# A minibinder for a Comamonadaceae hydrolase

The starting design is an 81-residue minibinder that rests helix 1 against a patch of its target, a hydrolase from Comamonadaceae. Neighboring strands and loops extend the contact on either side.

Target sequence: MSAEVHSDPPDSRFKTMHKQHQKRILFLDFDGVLHPLRAIAGAKPPQTPAQIRAGWPQTFEHLPVLVRLLAAHENVGVVVSSSWRQFLKEAELVELLESIRPWFAGAIRHGARDEAIREYVREHSIEDFAVLDDVANFFPGSWPQLILCNRALGISDLAVQRRLKDWLFQD

Starting design: MKKVRKYRAVITANGKIYRVYIAKIGDKLKIKIDPDDFVQSYIEKIEVYDEKTGKLLKTLEVKGWLSEDAALKLVFDALGL

A model of the two together, with the target as the first chain:
Amino acid sequence: MSAEVHSDPPDSRFKTMHKQHQKRILFLDFDGVLHPLRAIAGAKPPQTPAQIRAGWPQTFEHLPVLVRLLAAHENVGVVVSSSWRQFLKEAELVELLESIRPWFAGAIRHGARDEAIREYVREHSIEDFAVLDDVANFFPGSWPQLILCNRALGISDLAVQRRLKDWLFQD
Amino acid sequence: MKKVRKYRAVITANGKIYRVYIAKIGDKLKIKIDPDDFVQSYIEKIEVYDEKTGKLLKTLEVKGWLSEDAALKLVFDALGL
């Protein structure tokens, strides 16, 4: 390989190495990925992004880590796989995830997570994707695309960050 | 033929009881929550049962709001899943 990093700009021949110019999708879970699992203190369930931020100031505490990793990768779409889509409309999800708005690409349908991701991939002809999730048992068989998080650390785990960087910088 | 293992939990949320049924078929989980209107909720507690004996194995006193994913993940942790 040019096992070492190349700084030269690609030429027309190098274009065949970039034939993976199909959409690249990161399927993104929230609980145990963008923040550790914890009970949220408060007497009333939140109904809006503003109420969520006021009642759970640690919500998405690791989101800046994801933003930093995505910063150079404008060709990546983020598709929400979290159950949070069940109680927040897409616009509300984008409001909470404002810092990744440039990458936001939608959400999967309801249902078994592995099946819903596979359906999204098929319907949108996605050839290159990764999954950030903390539940291995949602992904039966071999899922080389799964970047499994320790739900106590989520994406703050340096091993997870390295694995995601490897995918992001993959030609 | 895949091996099937079954697990049971109960989530008490805002005074309402949600029964969680989990079947592990090979390495895949299938989950049913009854009634089927469980979403994010203030969770009072989660109780995990031995499916065969019906005996209460563990109680988690949550007393806080959780998303459906987060609540289920606490159930999974208590079950070793």

Helix 1 faces target D29, D31, S83 and R113. Strand 3 lies by target N137 and P140, while strand 6 meets the target loop running from A39 to P46.

All structures and binding changes here are computed, not measured. Each design is compared with the incumbent, the best design so far, and every mutation is in the binder.

## Helix 1 and a nearby loop

Problem: Binder V39, in a loop, only grazes target Q86. V39→K: keep or toss?

Solution: Keep; predicted binding improves, and this design becomes the incumbent. The lysine also just brushes Q86, and binder E68 loses its hydrogen bond to that residue, so the contacts do not explain the gain.

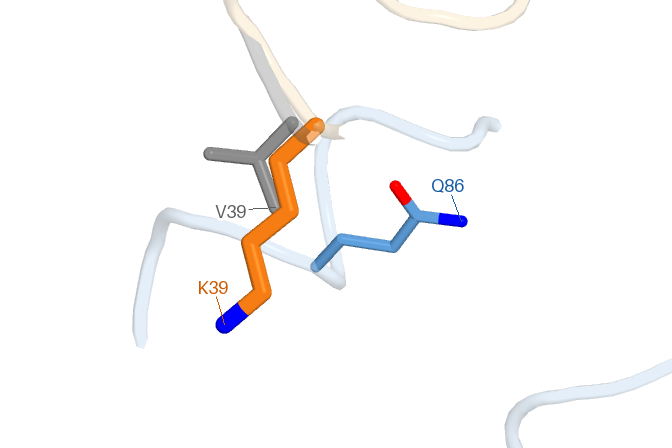
V39→K beside target Q86, with the old side chain gray, the new one orange and target residues blue. Here and below, any dashes link polar atoms that lie close in one sampled model; only those that persist from model to model count as bonds in the text.

Problem: In helix 1, A70 rests on target D31, and F76 on target V135 and F138. Would A70→K with F76→L disrupt binding?

Solution: Yes, severely, by prediction, and no reliable binding pose emerges. Lysine may be too long for the alanine's space, but this design cannot separate the two mutations.

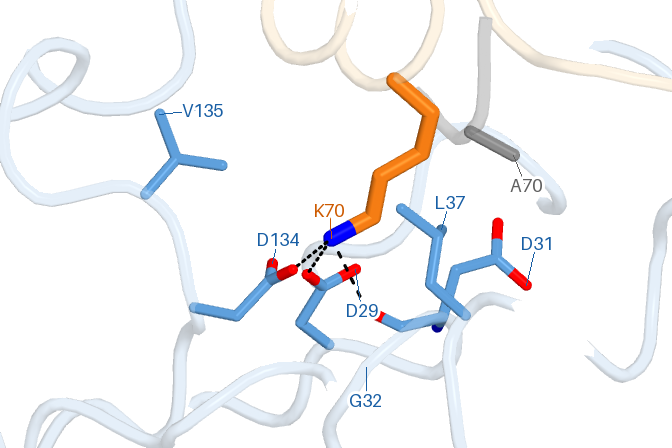
A70→K near target D29, D31, L37 and D134.

Problem: Binder L74 touches target L37, and F76 lies against target V135 and F138. In which direction do L74→A and F76→Y push binding?

Solution: Steeply downward in the prediction, leaving the binder's placement uncertain. Alanine removes nonpolar surface and tyrosine adds a hydroxyl beside nonpolar partners; either could be responsible.

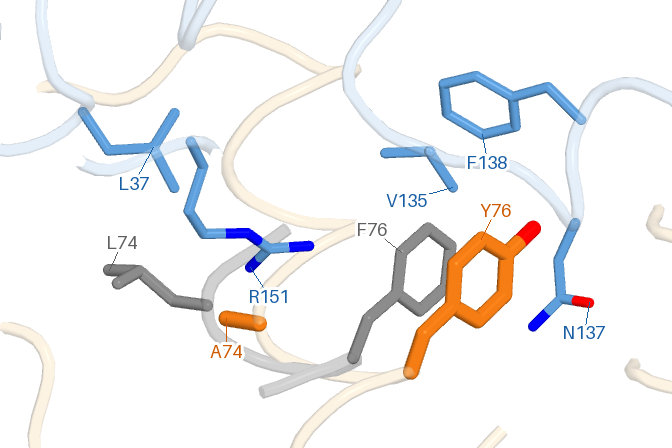
L74→A and F76→Y with target L37, V135 and F138.

Problem: Binder K73 forms salt bridges with target D29 and D134, hydrogen-bonds to the backbone of target D31, and touches target L37, V135 and R151. Is K73→L one to keep or toss?

Solution: Toss; computed binding is far worse, with no dependable pose. Leucine offers neither charge nor a side-chain hydrogen bond, which probably leaves this acidic cluster without a partner.

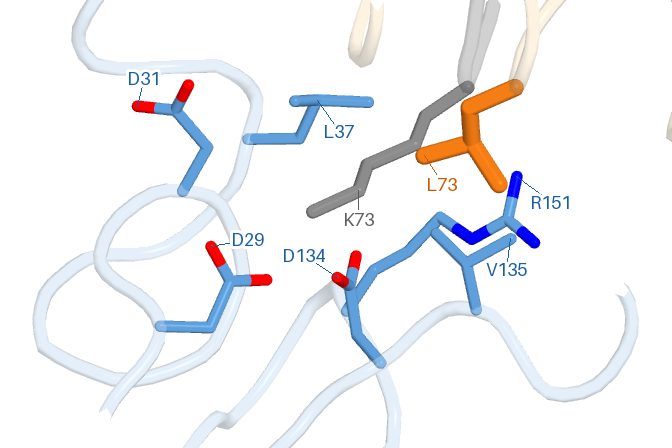
K73→L among target D29, D31 and D134.

Problem: Binder K39 skims target Q86. Binder D69 hydrogen-bonds to target S83 and pairs with target R113, despite sitting near the like charges of target D29 and D31. Would K39→Y with D69→L disrupt binding?

Solution: Yes, a large loss is predicted, and the complex cannot be modelled with confidence. Losing the aspartate's polar contacts is a plausible cause, though the tyrosine may contribute.

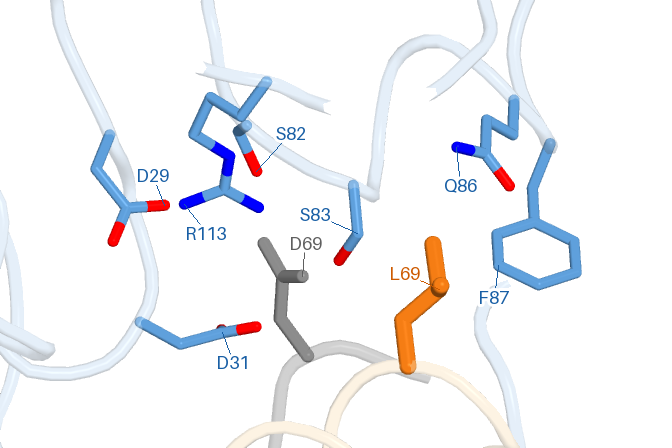
D69→L near target D29, D31, S83 and R113.

Problem: Binder L74 contacts target L37, while F76 covers target V135 and F138. Which way do L74→I and F76→L move binding?

Solution: Nowhere much; predicted binding stays about level, and the incumbent stands. I74 scarcely reaches target L37, and L76 keeps target V135 but loses F138. These nonpolar replacements seem tolerated, which casts suspicion on A70→K in the earlier pairing with F76→L.

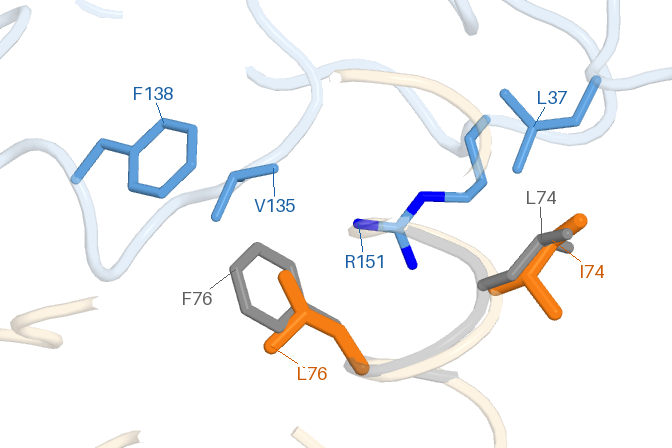
L74→I and F76→L facing target L37, V135 and F138.

## The strands and the aspartate in helix 1

Problem: In the incumbent, K28 on strand 3 leans on target P140, and the binder's loop residue K52 has no lasting target contact. K28→R with K52→E: keep or toss?

Solution: Keep both; binding is predicted to improve, giving a new incumbent. R28 retains P140 and forms a salt bridge with target D114, while binder K39 and E68 now engage target Q86. E52 stays clear of the target. Arginine's reach is an appealing explanation, but neither mutation is tested alone.

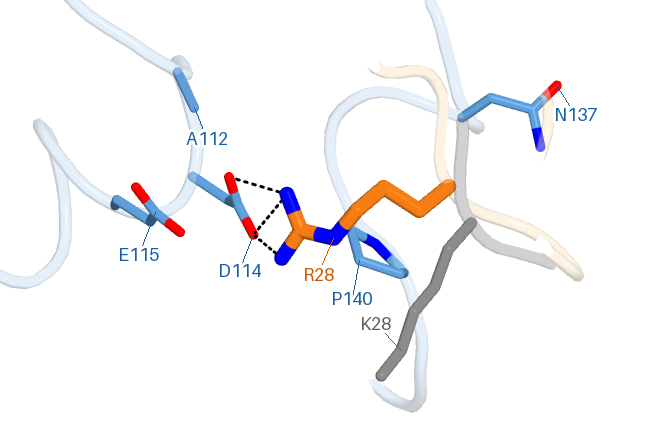
K28→R near target D114, E115 and P140.

Problem: W65 on strand 6 pairs backbone to backbone with target I40 and nestles against target I40, P45, P46, W56, W84 and F87. Would W65→F disrupt binding?

Solution: Yes, modelled binding falls sharply. F65 keeps the backbone pairing but shifts toward target G42, A43 and K44, losing P46 and the aromatic partners. The smaller ring probably cannot span the site as tryptophan does.

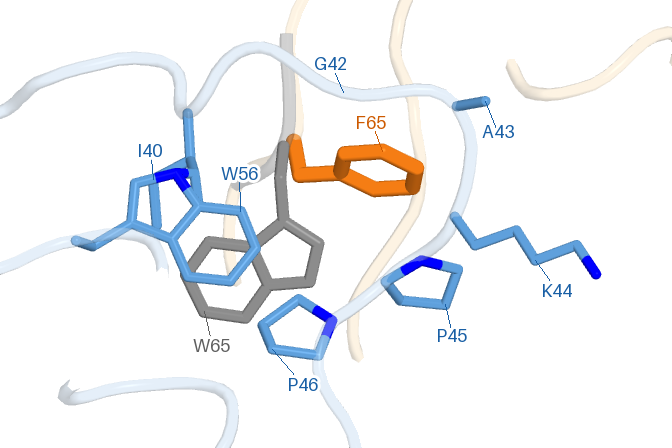
W65→F against target I40, G42 to P46, and W56.

Problem: Binder D69 touches target D31, hydrogen-bonds to target S83 and forms a salt bridge with target R113. In which direction does D69→A push binding?

Solution: Far downward, by prediction, with no trustworthy pose. The carboxylate's bonds to target S83 and R113 apparently outweigh any repulsion from nearby aspartates. Their loss could also account for the earlier D69→L result.

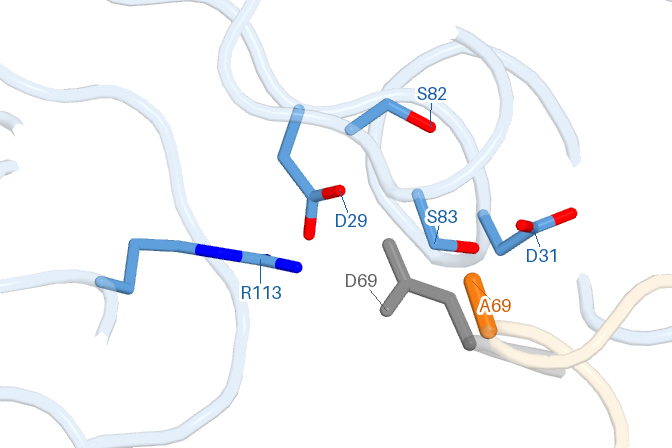
D69→A, laid onto the incumbent's pose, near target D31, S83 and R113.

Problem: Q40 on strand 4 hydrogen-bonds to the backbone of target P46 and touches target F87. Keep or toss Q40→L?

Solution: Keep; the predicted gain is large, and this becomes the incumbent. L40 packs against both P46 and F87, whose nonpolar rings likely suit leucine better than an amide. Binder W65 also leaves target W56 and gains hydrogen bonds to the backbone of target G42 and K44, so some benefit may be indirect.

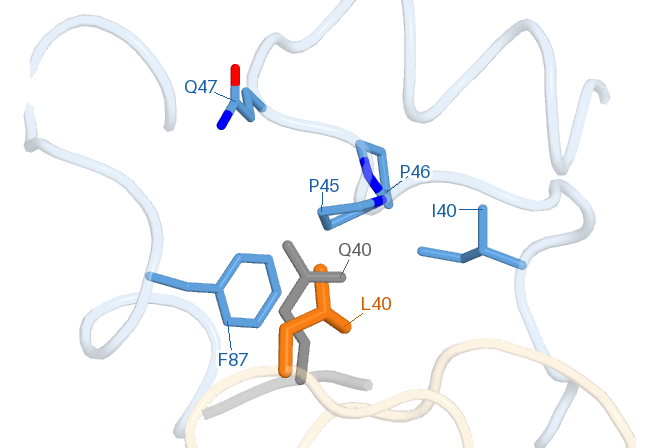
Q40→L near target P45, P46 and F87.

Problem: L29 on strand 3 lies against target N137 and shares a backbone hydrogen bond with it. Would L29→Y disrupt binding?

Solution: Yes, predicted binding weakens. Y29 still touches N137, but the backbone bond disappears, as does the one from binder D27 to the same residue. The bulky ring may hold the strand out of position.

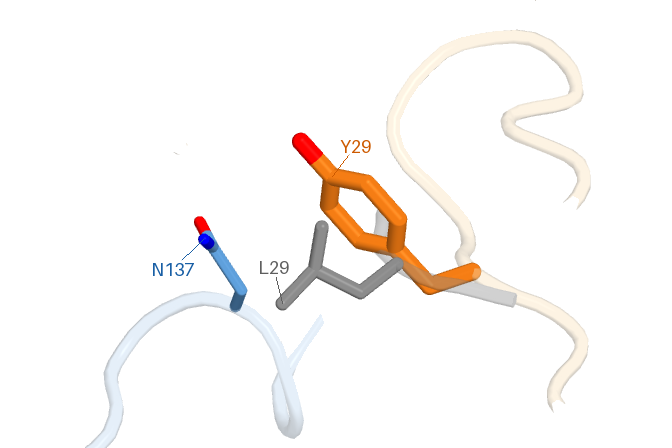
L29→Y beside target N137.

## Around the junction of strand 6 and helix 1

Problem: Binder L66 rests on target A39, and E68 both touches and hydrogen-bonds to target Q86. Where do L66→Y and E68→H push binding?

Solution: Downward, according to the prediction. Each new side chain keeps its packing partner, but H68 lacks the hydrogen bond. Binder L29 also loses its backbone bond to target N137, and binder I31 leaves target F138. The binder may have shifted, though neither mutation can be singled out.

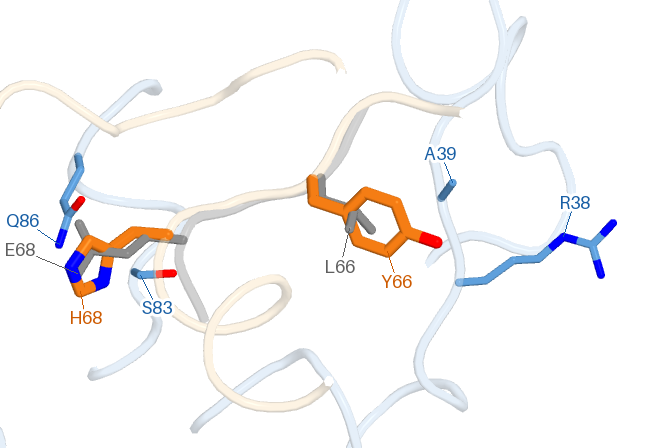
L66→Y and E68→H with target A39 and Q86.

Problem: Binder L29 packs and pairs backbones with target N137, while A70 sits on target D31. L29→F with A70→S: keep or toss?

Solution: Toss; computed binding worsens. S70 gains a hydrogen bond to target D31 and touches target L37, but the backbone bonds to target N137 vanish, just as with L29→Y. That echo suggests the aromatic ring is at fault, although serine's own effect is unknown.

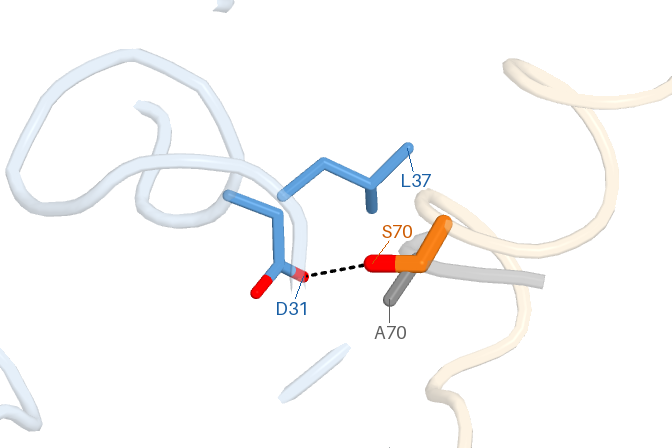
A70→S near target D31 and L37.

Problem: Binder W65 now packs along target I40, K44, P45 and P46, hydrogen-bonding to the backbone of target I40, G42 and K44. Would W65→Q disrupt binding?

Solution: Yes, a steep drop is expected. Q65 keeps the bond to I40 and finds others with target W56 and the backbone of target A41 and G42, but loses K44 and P46. Considered alongside W65→F, this suggests that neither polar bonds nor a smaller ring can replace tryptophan's broad face.

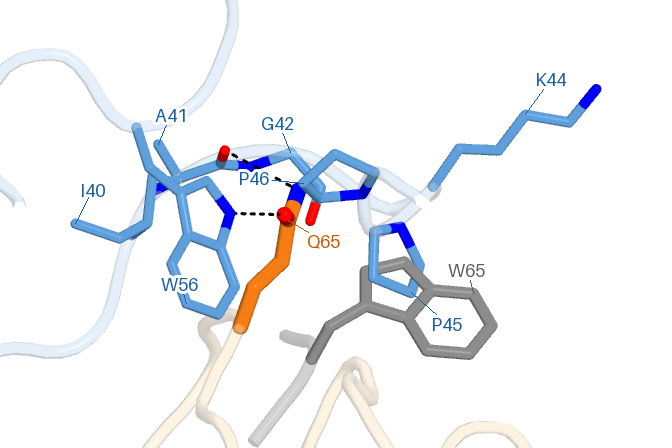
W65→Q along target I40, A41, G42, P45 and W56.

Problem: Binder A70 lies against target D31. In which direction does A70→W push binding?

Solution: Sharply downward in the model. W70 spreads across target D31, L37, R38 and A39, while binder D27 and L29 lose their backbone bonds to target N137. Extra bulk here probably wedges the binder out of place, consistent with the design carrying A70→K.

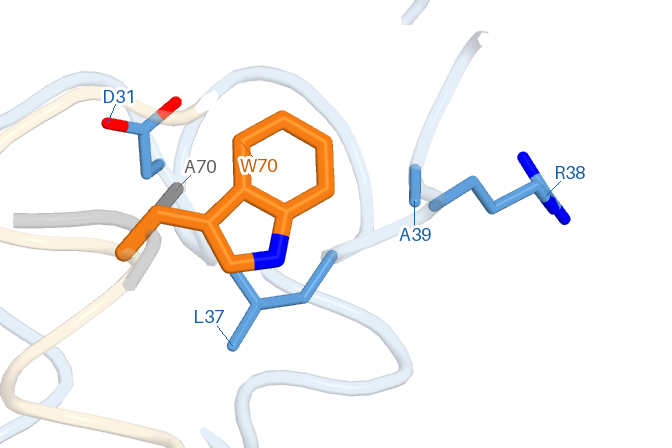
A70→W against target D31, L37, R38 and A39.

Problem: Binder E68 packs against target Q86 and hydrogen-bonds to it. Is E68→S worth keeping?

Solution: No; predicted binding is much worse. S68 preserves the hydrogen bond but not the packing, and binder L29, I31 and A70 lose contacts elsewhere. Since H68 kept only the packing, glutamate may suit this position by supplying both.

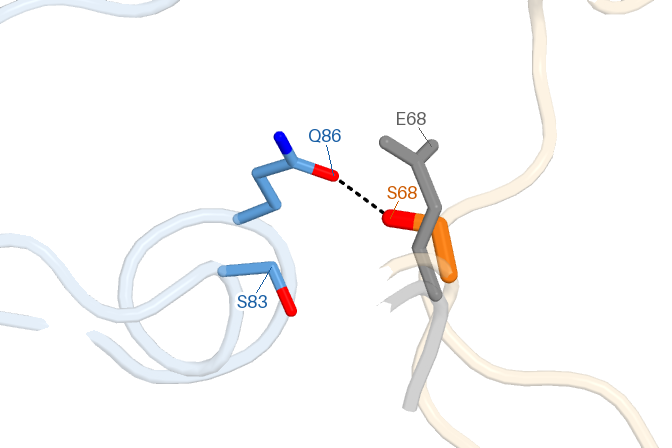
E68→S near target S83 and Q86.

## The whole interface

The best design overall is the one produced by Q40→L, which also carries V39→K, K28→R and K52→E. Its modelled interface is confident, and it is predicted to bind far better than the start.

Final design: MKKVRKYRAVITANGKIYRVYIAKIGDRLKIKIDPDDFKLSYIEKIEVYDEETGKLLKTLEVKGWLSEDAALKLVFDALGL

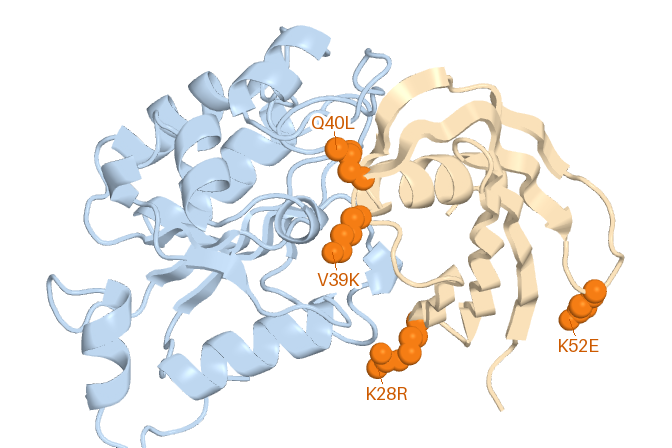
The final complex, with the target pale blue, the binder pale orange and side chains that differ from the start as orange spheres.

## What this target wants

The predictions favor charged anchors on helix 1: lysine at binder position 73 for target D29 and D134, and aspartate at 69 for target S83 and R113. Glutamate at 68 suits target Q86. Position 70 appears to need a small side chain, while 74 and 76 tolerate isoleucine and leucine together.

Beside target P46, they favor tryptophan at binder position 65 and leucine at 40. On strand 3, leucine at 29 preserves the backbone pairing with target N137. Arginine at 28, facing target D114, is favored in combination with glutamate at 52, and lysine at 39 helps for reasons that remain unclear.

The predictions argue against stripping the charge from binder position 69 or 73, shrinking 65 or 68, crowding 70, or placing an aromatic ring at 29. New local contacts are a poor trade when they cost established ones elsewhere.